The starting design is an 80-residue helical minibinder that sits against a surface of glutathione peroxidase made mostly of loops.

Target: MGASESVPEKSIHEFTVKDIRGKDVQLSTYRGKVLLVVNVASKCGFTDSNYTQLTQLYNKYKEKGLEILAFPCNQFLRQEPGTSEEAQEFACTRYKAEYPIFKKVRVNGPDATPVYKFLKSNASGFLGSRIKWNFTKFLVNKEGQVIKRYGPTTSPLAIEADIKKAL

Starting design: SHAEFVRQIRGIIRRVRRAMKRLRVPGRLRRRLEAILREIRRAAERGLKDRFYDAMDRHIALAGRKHPRIIVEILRLLSE

Co-folded model of the target and the binder:
Amino acid sequence: MGASESVPEKSIHEFTVKDIRGKDVQLSTYRGKVLLVVNVASKCGFTDSNYTQLTQLYNKYKEKGLEILAFPCNQFLRQEPGTSEEAQEFACTRYKAEYPIFKKVRVNGPDATPVYKFLKSNASGFLGSRIKWNFTKFLVNKEGQVIKRYGPTTSPLAIEADIKKAL
Amino acid sequence: SHAEFVRQIRGIIRRVRRAMKRLRVPGRLRRRLEAILREIRRAAERGLKDRFYDAMDRHIALAGRKHPRIIVEILRLLSE
Repeated sequence: MGASESVPEKSIHEFTVKDIRGKDVQLSTYRGKVLLVVNVASKCGFTDSNYTQLTQLYNKYKEKGLEILAFPCNQFLRQEPGTSEEAQEFACTRYKAEYPIFKKVRVNGPDATPVYKFLKSNASGFLGSRIKWNFTKFLVNKEGQVIKRYGPTTSPLAIEADIKKAL
Repeated sequence: SHAEFVRQIRGIIRRVRRAMKRLRVPGRLRRRLEAILREIRRAAERGLKDRFYDAMDRHIALAGRKHPRIIVEILRLLSE
């Protein structure tokens, strides 16, 4: 087919990502849900508090329409060095993470995964759009529009009020 | 605007320097971090986006490798 057109900036639902086995997952499957999208790592000083609180939010709001989309990423001091399956097993075994954990991605640079290019272009900070560390969060509404971005030091529970507003 | 961006970068740099003093970051590490802060400031002033982001990445990585408490403060300041 011809050269791809720019993907509309309006919705995350237009993107396809890969699950831990490399199979395509169309994000349109999450239409109608509020999404919290997070780049994660197993060997970071923020890992314990973030995974613990992400699981708490998920358990509280899953039946009310919240989904958490976790993307392992090794770009920050190589704190996610293992396979995608190892990252999923770590989160599931230690933190009971039952929300989707996808195949490892890059979030910065020319080879950043398309969904992260979309997220960054639709919620940038004053210092630009680059992801600065593990556990950066994006809140996405039911229509797939990026509502807000949160840095690594914003705990998942601190996002709860914004999640409730979006549900 | 470019001028507003530069003012904000200078403000952040001052706050990082104060955090390094408050947390008593060792002198050798402090000097290395300050050298990168000067690179960040210059790149911001000159509108050199690639150099700016490269220096920011190096600053964050050095702090993250060497000083767990200062990296928390740096990330907090970058989230504001």

On binder helix 1, Phe5, Gln8, Ile9 and Ile12 gather around the target's hydrophobic Phe126 and Leu127. From helix 3, Tyr53 hydrogen-bonds to the backbone of target Leu127, Asp57 forms a salt bridge with target Arg130, and Ile60 rests on target Trp133. Helix 4 lays Val72, Leu75 and Leu78 across the target's Phe46, Leu127, Lys132, Trp133 and Pro152.

The structures and every shift in binding come from computation, unconfirmed by measurement. Each candidate is built from, and compared with, the best design so far, called the reference.

Q: What does S79D do in the binder's tail?

A: It brings a predicted gain and becomes the reference. Ser79 only grazes target Gly151, Pro152 and Thr153, whereas Asp79 settles against Gly151, and binder Arg76 now reaches Thr153. A closer fit to this target loop may be the reason.

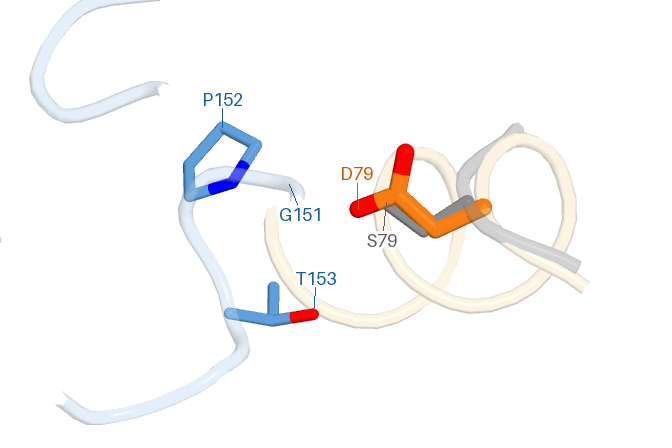
S79D beside target Gly151, Pro152 and Thr153, with the old side chain gray, the new one orange and target residues blue. The close-ups each come from a single predicted structure, whose polar contacts are dashed; the text goes by what most predictions agree on, which may be fewer bonds.

Q: What about I12F, an aromatic substitution on helix 1?

A: Predicted binding is essentially unchanged, so the reference stays. Phe12 meets target Phe126 more fully than isoleucine does, but binder Phe5 and Ile9 lose touch with that ring. At target Leu127, binder Ile9 gains packing and Tyr53 loses it, suggesting contact is merely redistributed.

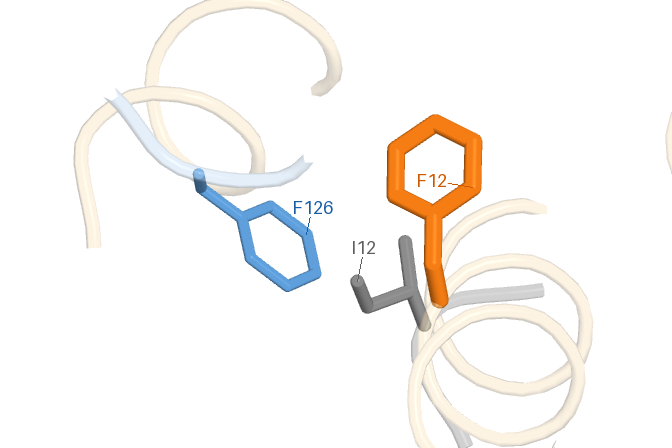
I12F beside target Phe126.

Q: Suppose A61I on helix 3 comes with V72Q on helix 4?

A: The pair gives a predicted loss and is dropped. In the reference, Ala61 brushes target Leu77 and Val72 lies against target Phe46. Polar glutamine may suit that ring poorly, or isoleucine may crowd its site, but the candidate cannot be placed reliably and neither substitution is tested alone.

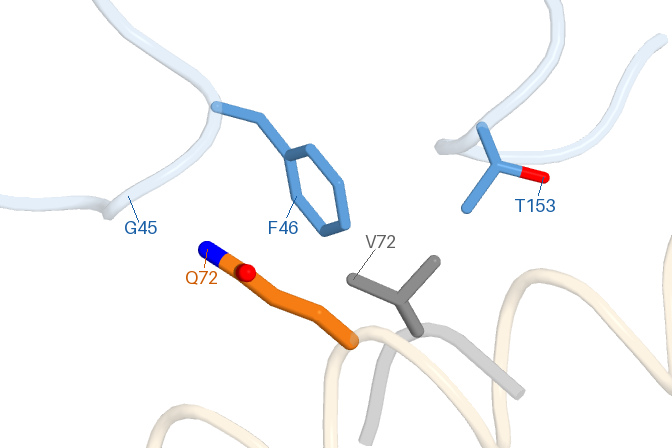
V72Q with target Gly45, Phe46 and Thr153.

Q: How does I9M fare on helix 1?

A: It comes out level in the prediction and is not kept. Flexible methionine touches target Phe126 as isoleucine does, apparently filling the same hydrophobic role, while binder Arg76 slips off target Thr153.

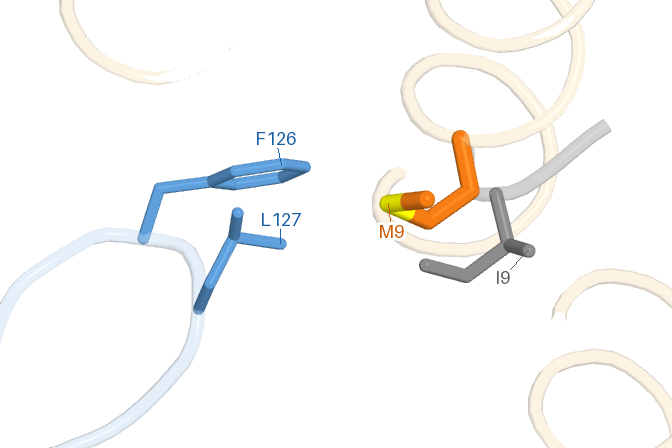
I9M near target Phe126 and Leu127.

Q: What follows from D57Q on helix 3 plus L75T on helix 4?

A: A large predicted loss follows, and the reference stands. Glutamine lacks the charge that pairs Asp57 with target Arg130. Threonine is shorter and more polar than Leu75, which nestles among target Phe46, Trp133 and Pro152. Either substitution could be responsible, and no dependable bound structure emerges to separate them.

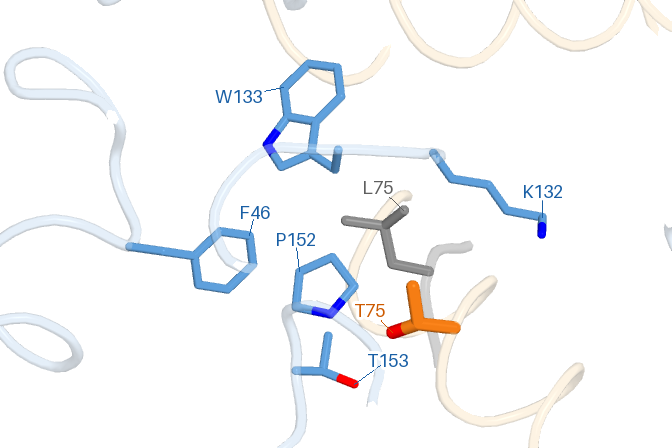
L75T, laid onto the earlier design's pose, with target Phe46, Lys132, Trp133, Pro152 and Thr153.

Q: Does R76K on helix 4 make a difference?

A: Hardly any is predicted, so Arg76 remains. Lysine preserves both the positive charge and the contact with target Thr153, while binder Ile12 gains contact with target Phe126.

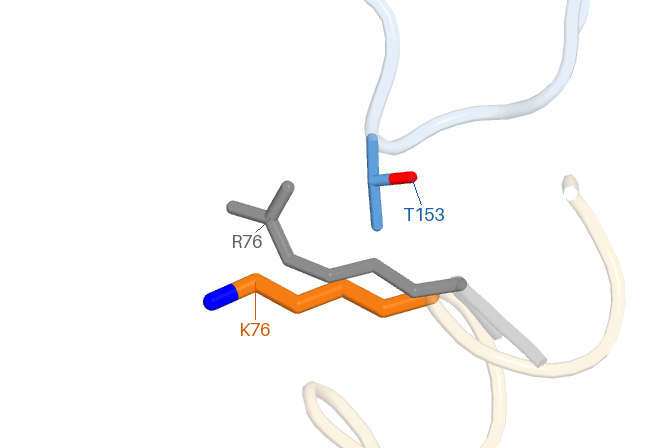
R76K beside target Thr153.

Q: And F5S on helix 1, together with A61V on helix 3?

A: This candidate suffers a large predicted loss and is set aside. Serine removes the ring that Phe5 rests on target Phe126, a plausible cost. Yet valine also adds bulk near target Leu77, and with the new binding arrangement uncertain, neither can take the blame alone.

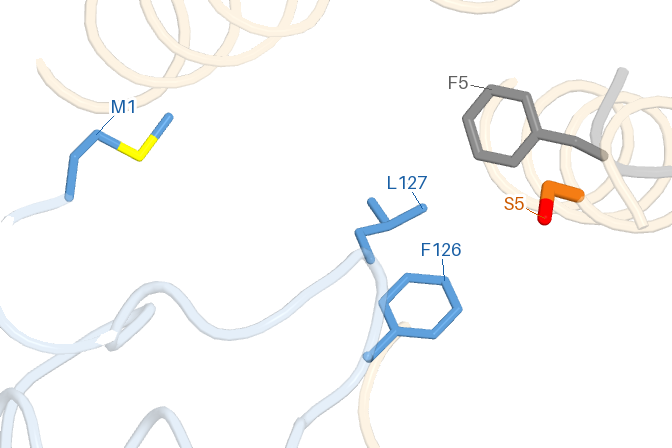
F5S with target Met1, Phe126 and Leu127.

Q: What happens with I60A on helix 3?

A: The result is a predicted loss, so Ile60 stays. Alanine still touches target Trp133, but its methyl group probably covers less of the broad indole ring. Elsewhere, binder Tyr53 loses its packing against target Leu127, while binder Ile12 meets target Phe126.

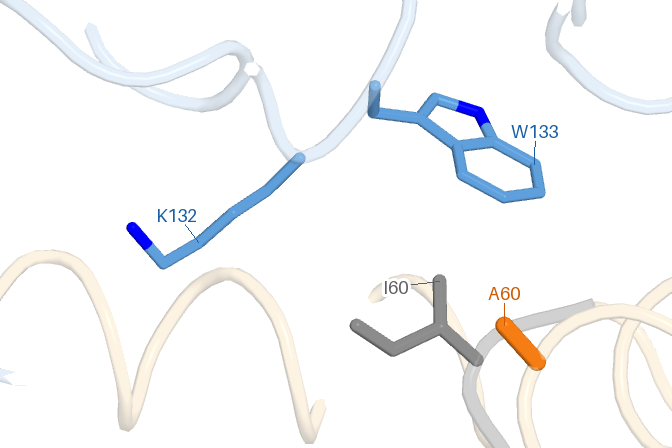
I60A beside target Lys132 and Trp133.

Q: Where does K49E, a charge reversal on helix 3, lead?

A: It leads to a predicted loss and is discarded. Lys49 has no consistent partner on the target, and the Glu49 candidate has no trustworthy placement, so the contacts do not explain this result.

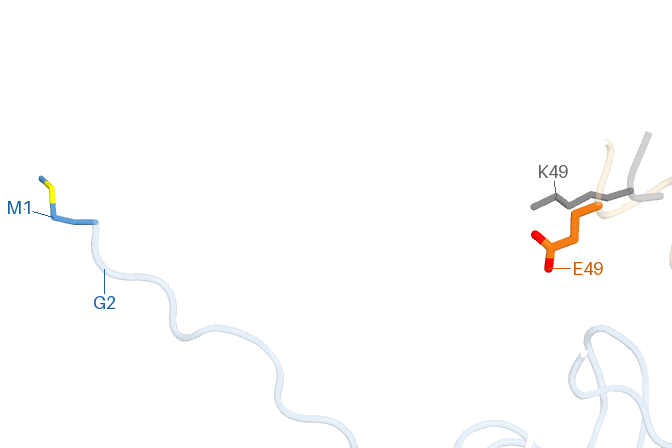
K49E with target Met1 and Gly2.

Q: How about F5W on helix 1 with R76T on helix 4?

A: Together they are predicted to be neutral, and neither is kept. Trp5 retains the contact with target Phe126 and adds a hydrogen bond to its backbone, and binder Ile12 also meets that residue. The shorter Thr76 only skims target Thr153. These effects may cancel, or each may be small.

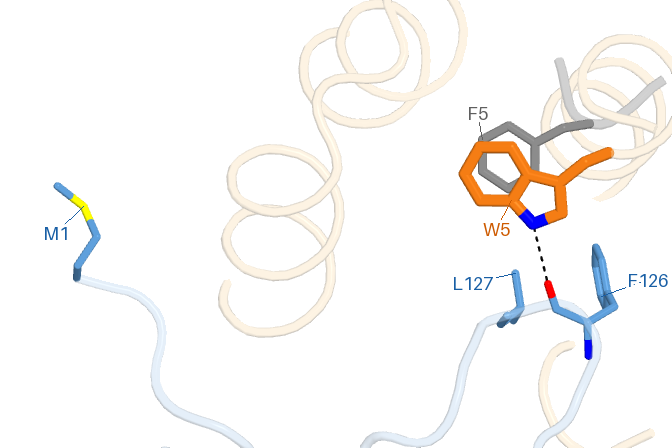
F5W near target Met1, Phe126 and Leu127.

Q: What comes of I71H on helix 4?

A: A predicted gain makes this the reference, with Asp79 carried along. Ile71 has no lasting contact with the target, but His71 lies against target Trp133. Histidine's flat ring plausibly suits the neighbouring indole.

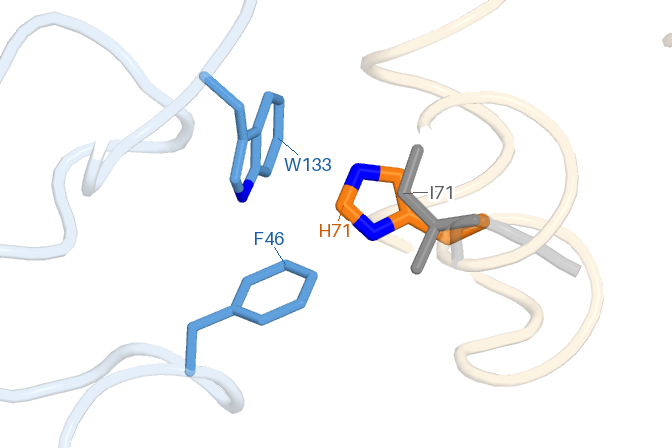
I71H with target Phe46 and Trp133.

Q: What if I12F on helix 1 is paired with E80Q in the tail?

A: The predicted gain is large, and both enter the reference. Position 12 trades a glancing contact with target Phe126 for packing against target Leu127, joined there by binder Phe5 and Ile9. Neutral Gln80 reaches target Phe126, whereas charged Glu80 has no steady partner. Some contacts go, including binder Phe5's with Phe126. I12F alone is neutral on an earlier reference and E80Q is never isolated, so the credit belongs to the pair in this setting.

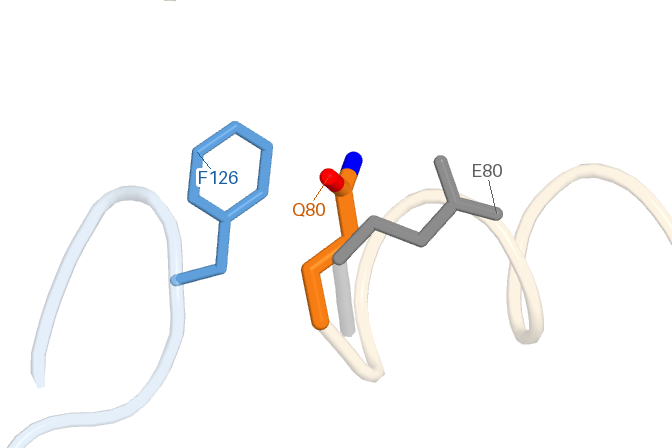
E80Q beside target Phe126.

Q: How does R76K on helix 4 behave on this reference?

A: Predicted binding again holds steady, and the substitution is left out. Lysine sits against target Thr153, which arginine now only brushes, but that contact seems to matter little.

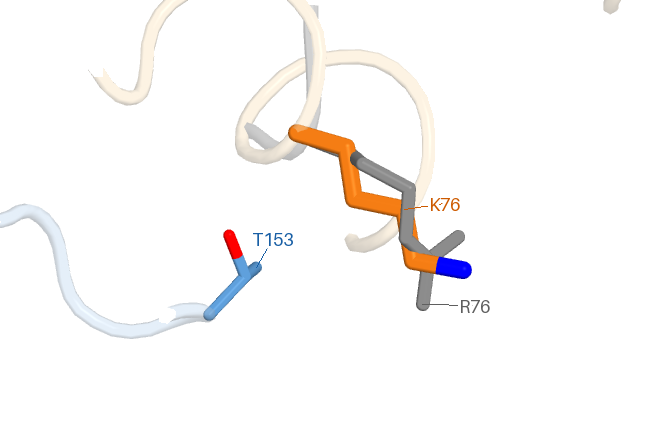
R76K near target Thr153.

Q: What is the effect of I60K on helix 3 with D79G in the tail?

A: The prediction is roughly a tie, leaving the reference in place. Asp79 by now hydrogen-bonds to target Gly151, Thr153 and Thr154, a network that glycine gives up. Lys60, however, keeps isoleucine's contact with target Trp133 and hydrogen-bonds to the backbone of target Lys132, which also gains a bond from binder Gln80's backbone. The new interactions may offset the lost ones.

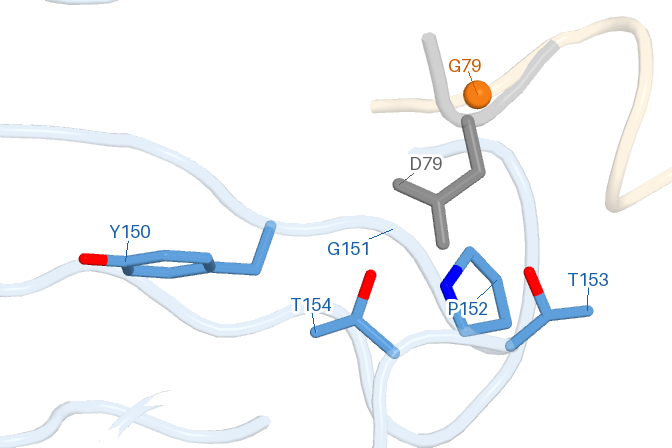
D79G with target Tyr150, Gly151, Pro152, Thr153 and Thr154.

Q: What does I9L do on helix 1?

A: It yields a predicted gain and is adopted. Leucine contacts target Leu127 as isoleucine does, while binder Phe12 adds target Phe126 and binder Leu78 leaves Leu127. Since methionine is neutral here on an earlier reference, side-chain shape and surroundings may matter more than hydrophobicity alone.

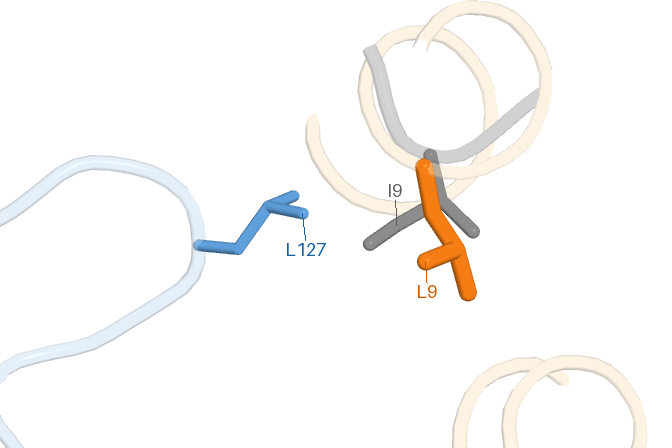
I9L beside target Leu127.

The best design overall carries I9L, I12F, I71H, S79D and E80Q, with a confidently modelled interface and a large predicted gain over the start.

Final design: SHAEFVRQLRGFIRRVRRAMKRLRVPGRLRRRLEAILREIRRAAERGLKDRFYDAMDRHIALAGRKHPRIHVEILRLLDQ

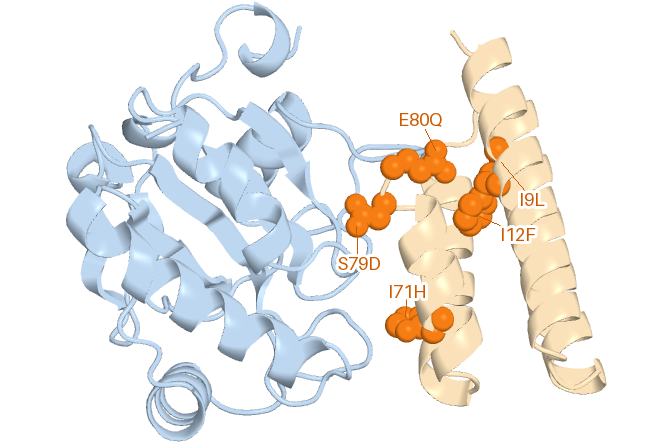
The whole final complex, with the target pale blue, the binder pale orange and side chains that differ from the start as orange spheres.

The predictions favor covering the target's hydrophobic patches. Its Phe126 and Leu127 suit aromatic rings at binder positions 5 and 12 and leucine at 9, flanked by Gln8 and Gln80. Its Trp133 suits histidine at binder position 71, a substantial carbon chain at 60, and leucine at 75, which also meets target Phe46 and Pro152. Polar contacts complete the interface: binder Asp57 pairs with target Arg130, binder Tyr53 bonds to the backbone of target Ser129, and binder Asp79 engages the target loop from Gly151 to Thr154.

Binder position 76 appears tolerant. The predictions argue against alanine at 60 and glutamate at 49. On the less certain evidence of paired substitutions, they also discourage small polar residues at 5 or 75, removing the charge at 57, glutamine at 72 and extra bulk at 61.